Scientist: The target is a DUF695 domain-containing protein from Flavobacterium. The site mixes aromatic rings, acidic side chains and a strand with backbone groups available for pairing. How does a binder cover the greasy parts while satisfying the polar ones?

The target sequence is: MWFSKKHREPINPFSYHESGFSFNEEHINWNDIRRVIAFKEDLITVDCIYITIELETDEYFSIHEDTPWYDEFMKKLEENIQISQTWFSDVAFPPFERNETVIYDKSKITFNQ

The starting design, a 63-residue minibinder, is: NAERAQALAILRAAFREARAAGLDDVLNVSIRPREDDDGDPIYEVIVSLADDPSRVVVYYPRQ

Backbone model:
């Protein structure tokens, strides 16, 4: 149990690599991401967007948009896998709905020649 | 598909329960499929906090 009487600076639990990212010393390869699902939760006074990583192993990793390291995580995700270019609009509208949206699906990637 | 819906429901419940308990800075919820000592399927839920991400709460919801 940690106590508020102790001064702490949070350590960024993410590190990023060419092949994937690490969170709390656990590694996730970009190639092991099966789907990314975005949804909105309208609790209390605000909407909040959640990003959920579905792995090929049936494991899930989820964070929300108010997380201090969210912007960097989302940028790295968009740089390394083919996230839908309309994902934010698809999740954000209409308001007050959960709007659960698959924003990346590895099985549906098509290569243009 | 039923497994994905169940996993998402567990994720949503974990975030809601943490907020209700006054843990406004939940960073991450992760879910891992596991088996109990009898070989029955269970989920391991791991919750990390933004103030101290290396400290986690782990629990096993009933199905």
């Amino acid at each position: 149990m940690w106590f508020s009487k102790k001064h702490r600076e949070p350590i960024n639990p993410f590190s990023y690599h060419e092949s994937g990212f690490s969170f709390n010393e656990e590694h996730i390869n970009w190639n092991d991401i099966r789907r990314v699902i975005a949804f909105k939760e309208d609790l209390i006074t605000v909407d909040c967007i959640y990003i959920t990583i579905e792995l090929e192993t049936d494991e899930y990793f989820s964070i929300h948009e108010d997380t201090p390291w969210y912007d960097e995580f989302m940028k790295k995700l968009e740089e390394n896998i083919q996230i839908s270019q309309t994902w934010f609009s698809d999740v954000a509208f209409p308001p007050f709905e959960r709007n659960e949206t698959v924003i990346y699906d590895k099985s549906k990637i098509t290569f243009n020649q | 598909n039923a497994e994905r819906a169940q996993a998402l429901a567990i994720l949503r419940a974990a975030f809601r329960e943490a907020r209700a308990a006054g843990l406004d800075d939940v960073l991450n919820v992760s879910i891992r499929p596991r088996e109990d000592d009898d070989g029955d399927p269970i989920y391991e839920v791991i919750v990390s906090l933004a103030d101290d991400p290396s400290r986690v709460v782990v629990y096993y919801p009933r199905q």

Colleague: The binder's V29 and I31 form backbone hydrogen bonds with target S62 and Y60, its helix lies across the neighbouring strands, and its L27 and N28 meet target F23. All structures and binding outcomes here are computed predictions, with no experiment behind them.

Scientist: Consider F15Y/L27F/P53K/R55S in the binder. Does it raise, lower or preserve binding?

Colleague: It lowers predicted binding sharply. F27 loses leucine's contact with target F23, and K53 trades target P13, N24 and W69 for I11. Y15 gains a hydrogen bond to the target's S62 backbone, but binder N28 loses its own. The starting design remains the current lead.

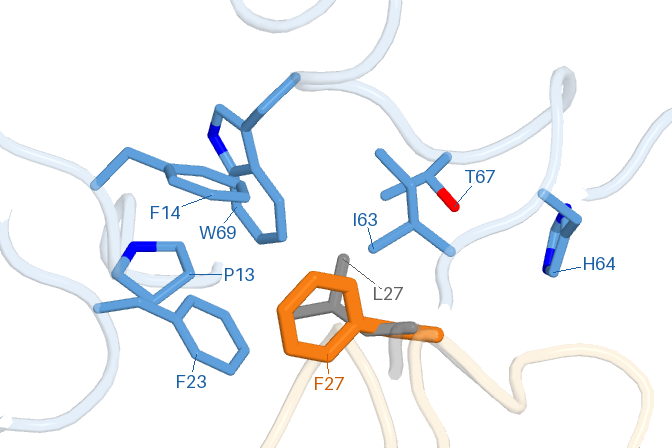
L27F beside target F23, T67 and W69, with the old side chain gray, the new one orange and target residues blue. Each close-up shows one of several predicted models, with close polar atoms joined by dashes; a bond that most other predictions lack is treated as absent in the text.

Scientist: Could F15G/R32K/A50R/D51F boost binding?

Colleague: No, predicted binding falls steeply. The mutant cannot be placed reliably on the target, so there are no new contacts to interpret. Removing the ring that rests on target Y50, S62 and H64 is one plausible cause.

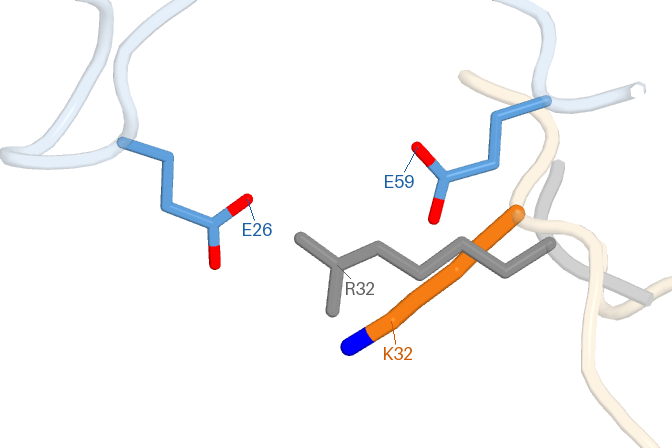
R32K near target E26 and E59, with the mutant laid onto the earlier design's pose.

Scientist: Does R4L/L11H/L27W/D52E outperform the current lead?

Colleague: No, it is predicted to do far worse. L4 removes a positive charge near target R35, but H11 loses target T52, and E52 lacks the aspartate's salt bridge to target R8. W27 reaches target P10 and P68 while leaving F23, hinting that a large ring fits awkwardly here.

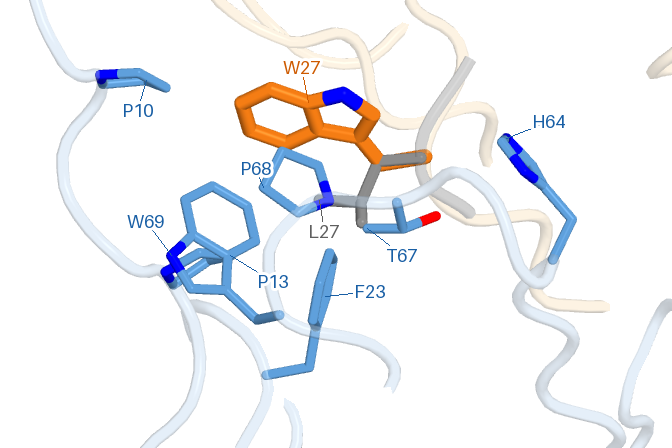
L27W among target P10, F23, P68 and W69.

Scientist: Consider L11V/F15H/N28A/Y43W. Does binding rise, fall or hold?

Colleague: It is predicted to rise, and this mutant becomes the current lead. H15 still lies against target Y50 and adds a hydrogen bond to S62, which a phenylalanine ring cannot supply. W43 newly meets target Y60, while V11 shifts to target F39. A28 keeps target F23 and F61 despite giving up a hydrogen bond. No single substitution can take the credit.

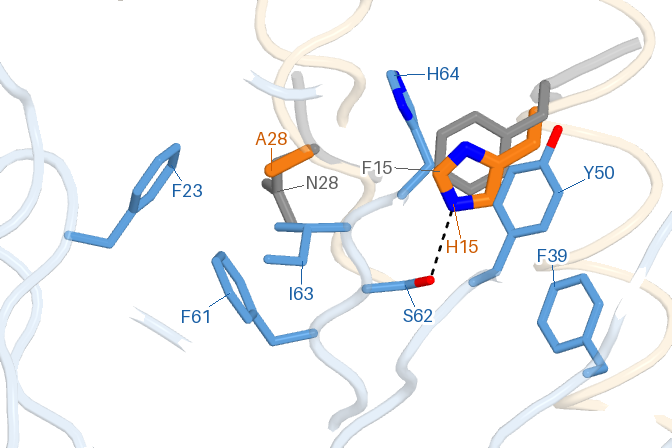
F15H and N28A with target F23, Y50, F61 and S62.

Scientist: Could V26H/A28Y/P33N/P53H strengthen binding?

Colleague: No, it is expected to weaken it. Y28 touches more of the target than alanine does, but the backbone hydrogen bonds from binder positions 26 and 53 to target H64 and N24 disappear. N33 exchanges packing against target D58 and E59 for a hydrogen bond to T57. The added bulk apparently fails to repay the losses.

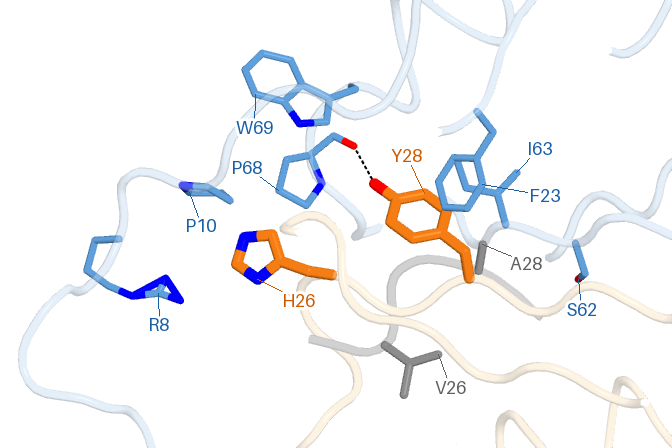
A28Y and V26H near target P10, F23, I63 and P68.

Scientist: Does R12E/R32A/P33E/P53E bind better than the current lead?

Colleague: No, its predicted binding is much poorer. The arginines' salt bridges to target E41, E100 and E26 vanish, although E12 pairs with target R98. E33 puts negative charge beside target D58, and E53 has no lasting contact. So much added acidity probably suits this surface badly.

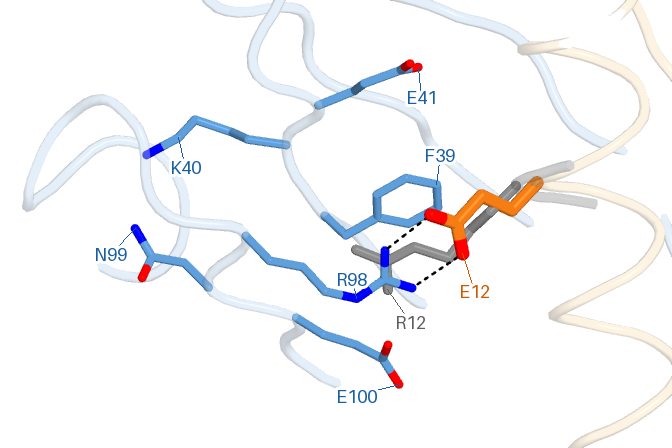
R12E beside target F39, E41, R98 and E100.

Scientist: Take R12Q/R16E/L27Y/I31L. Does it raise, lower or preserve binding?

Colleague: It roughly preserves predicted binding, so the current lead stays. Q12 loses its salt bridges but lies against target F39 and Y50, and L31 keeps the backbone bond to target Y60. Y27 swaps its former partners for target H64, and E16 sits near the like-charged target E41. A new hydrogen bond from binder S30 to target E26 may help compensate.

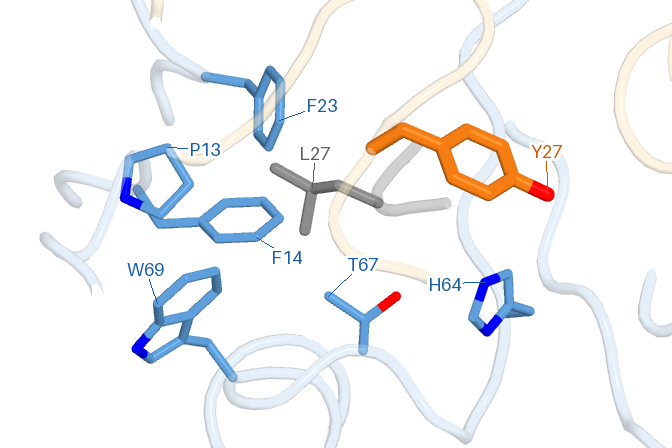
L27Y with target F23, H64, T67 and W69.

Scientist: Could A7K/L8Y/L27E/S48N improve affinity?

Colleague: No, computed affinity drops a long way. K7 pairs with target D58 but approaches the positive R34, while Y8 and binder W43 lose target Y60. N48 still meets target F23, which is also all that E27 retains. Placing a carboxylate against that ring is probably costly.

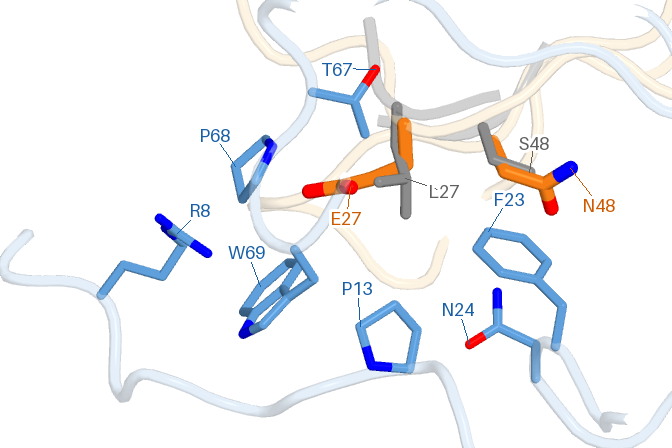
L27E and S48N near target P13, F23, T67 and W69.

Scientist: Does A7L/L8R/A28G/S48A outperform the current lead?

Colleague: No, it is predicted to fall far behind. L7 and A48 keep the existing partners, but R8 trades nonpolar contact with target I37 and Y60 for a salt bridge to E100. G28 only grazes target F23 and F61, and glycine's flexibility may also loosen the pairing strand.

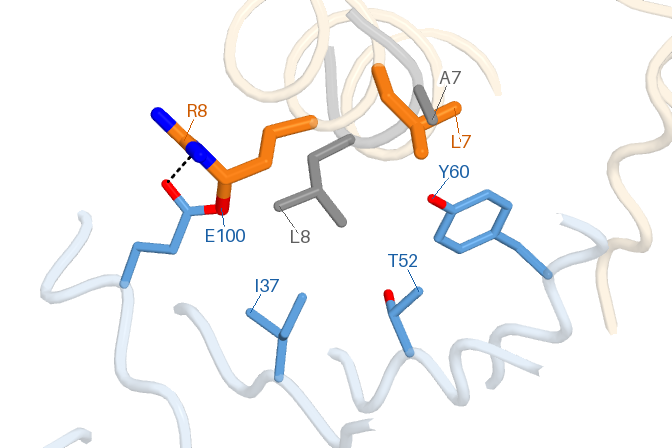
L8R and A7L with target I37, Y60 and E100.

Scientist: Consider A7L/R16D/V26K/S48E. Which way does binding go?

Colleague: Steeply down, in the prediction. K26 loses the backbone hydrogen bond to target H64. E48 gains a bond to target N24 but brings charge against F23. L7 still meets target Y60, and position 16 has little contact to lose, so the changes at 26 and 48 are the likelier causes.

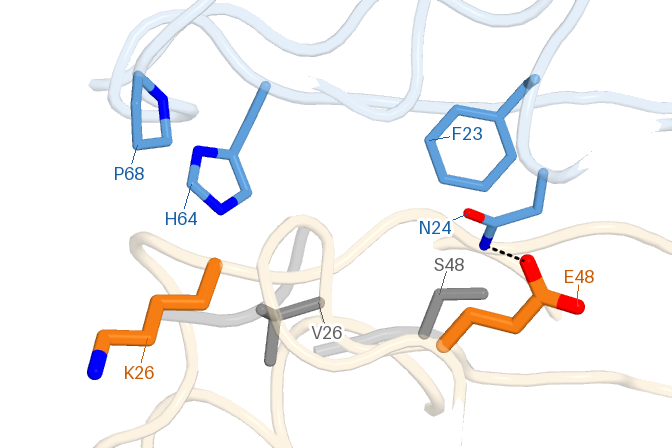
S48E and V26K near target F23, N24 and H64.

Scientist: Could L8Q/R12Y/V26L/R32V boost binding?

Colleague: No, modelled binding stays about level, and the mutant is not carried forward. Both arginines' salt bridges go, as does the backbone bond to target H64. In exchange, Q8 hydrogen-bonds to target T52, Y12 to the target's D42 backbone, and binder R4 pairs with target E100. These gains may balance the losses.

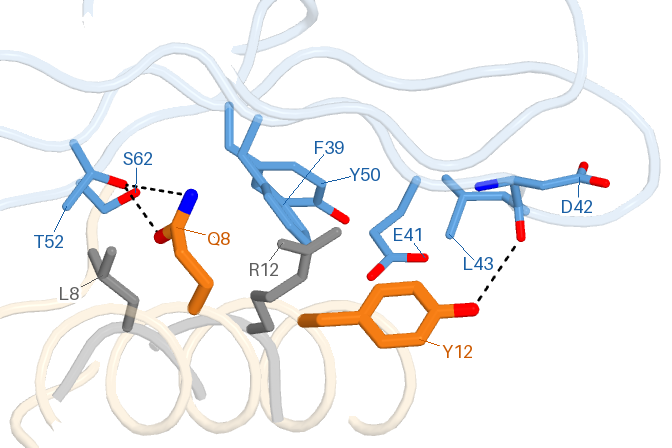
R12Y and L8Q among target F39, E41, D42 and T52.

Scientist: Does R4D/R16Y/R19M/A50V beat the current lead?

Colleague: No, it is predicted to bind less well. D4 forms salt bridges with target R34 and R35, yet also lies near the acidic E54 and D58. M19 cannot keep arginine's hydrogen bond to target Y50 or its salt bridge to D66. V50 settles against target P68, apparently too small a gain, and Y16 finds no stable partner.

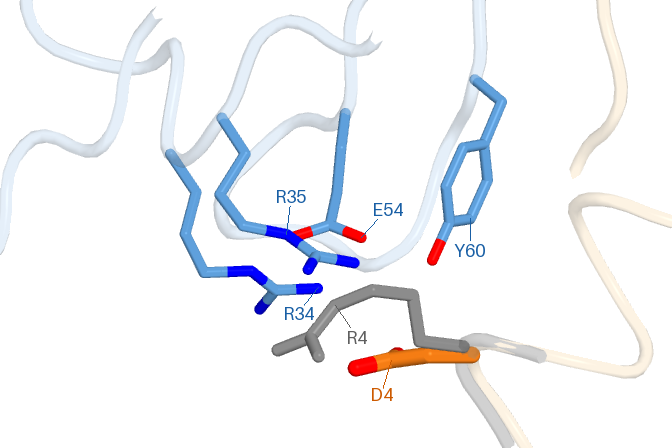
R4D beside target R34, R35, E54 and Y60.

Scientist: Consider V11L/H15R/S30T/P53G. Is binding raised, lowered or preserved?

Colleague: Roughly preserved, by prediction, leaving the current lead in place. R15 replaces the hydrogen bond to target S62 with one to H64 and a salt bridge to D66, and L11 meets target T52, Y60 and S62. T30 changes little. G53 lets go of target P13 and N24, perhaps cancelling the gains.

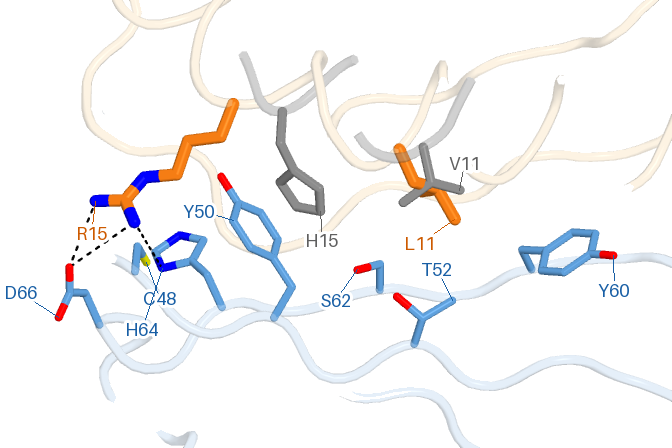
H15R and V11L with target T52, S62, H64 and D66.

Scientist: Could V29N/I31Y/P33H/S48M tighten binding?

Colleague: No, it is expected to weaken binding greatly, and no trustworthy arrangement of the complex emerges. V29 and I31 pair with the target through their backbones, but their beta-branched side chains favor strand geometry. Disturbing that strand is a reasonable guess, with no new contacts to confirm it.

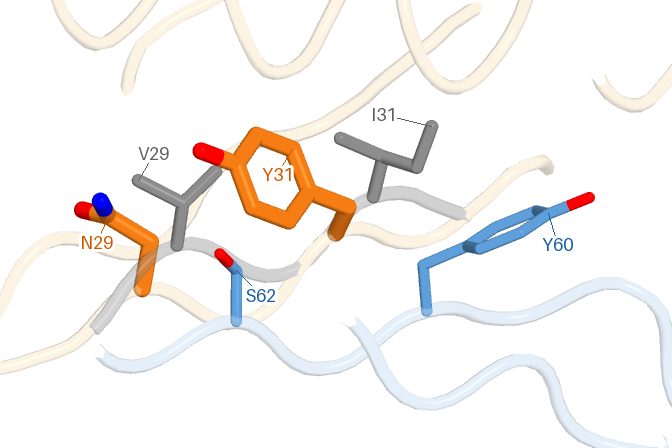
I31Y and V29N with target Y60 and S62.

Scientist: Does R12K/S30R/R32M/P53K outperform the current lead?

Colleague: No, they are predicted to perform alike, so the current lead stays. K12 keeps the salt bridge to target E100 but not E41. M32 gives up target E26, which R30 picks up along with E59, and K53 trades proline's contacts for target E25. Positive charge seems able to serve from several positions.

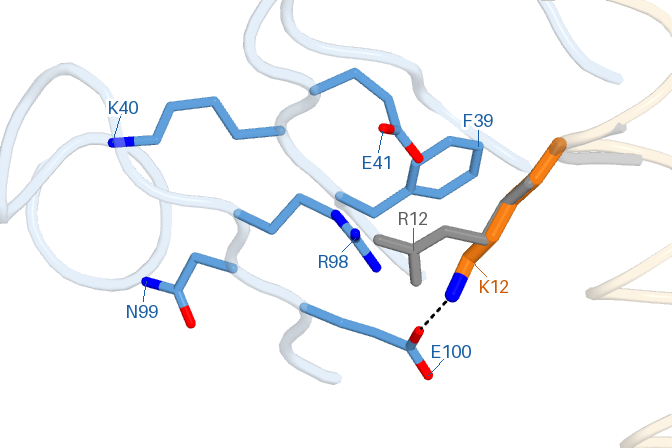
R12K near target F39, E41 and E100.

Scientist: Consider L23I/D25N/L27A/S48T. Does it raise, lower or preserve binding?

Colleague: It raises predicted binding and becomes the current lead. Where D25 has no lasting contact, N25 hydrogen-bonds to target H64 and the D66 backbone, and binder V26 gains a backbone bond to target T67. A27 retains only target F23, which T48 also touches, and I23 stays off the interface. A neutral amide and a smaller neighbour may let the loop settle beside the acidic target D66, though neither is tested alone.

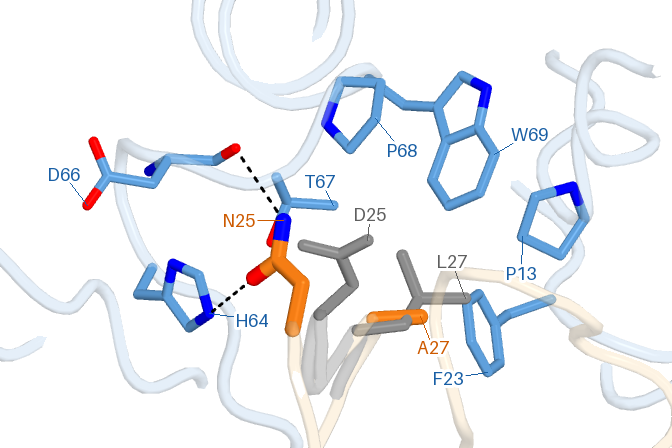
L27A and D25N with target F23, H64, D66 and T67.

Scientist: Which design is best overall?

Colleague: That last mutant, whose interface is confidently predicted. It carries L11V/F15H/L23I/D25N/L27A/N28A/Y43W/S48T relative to the start.

Its sequence is: NAERAQALAIVRAAHREARAAGIDNVAAVSIRPREDDDGDPIWEVIVTLADDPSRVVVYYPRQ

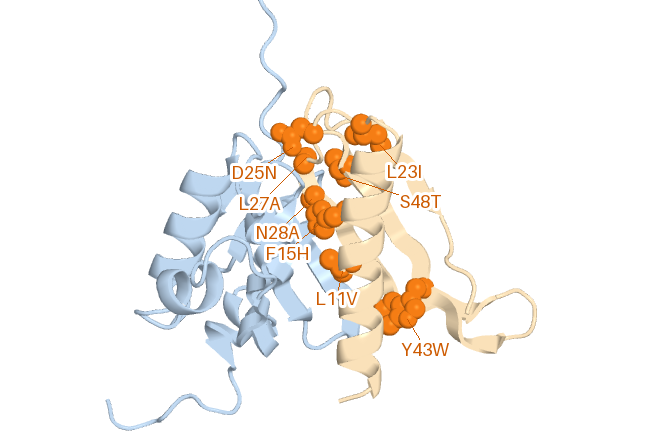
The whole final complex, with the target pale blue, the binder pale orange and side chains that differ from the start as orange spheres.

Scientist: So what does this target want from a binder?

Colleague: The predictions favor a strand whose positions 29 and 31 pair with target S62 and Y60 and carry aliphatic side chains. Beside it, they favor alanines at binder 27 and 28 and threonine at 48 against target F23, with a neutral amide at 25 and the backbone of 26 bonding around target H64.

On the binder's helix, they favor nonpolar residues at 7 and 8 over target Y60, a hydrogen-bonding histidine or arginine at 15, and arginine at 19. Arginines at 12 and 32 suit the target's glutamates, and proline at 53 suits target P13 and W69, though each is replaced in mutants that hold level.

They disfavor large rings or charge near target F23, glycine at binder 15 or 28, wholesale changes to the pairing strand, and several new acids facing the acidic surface. Since every mutant changes several residues together, each preference remains an inference.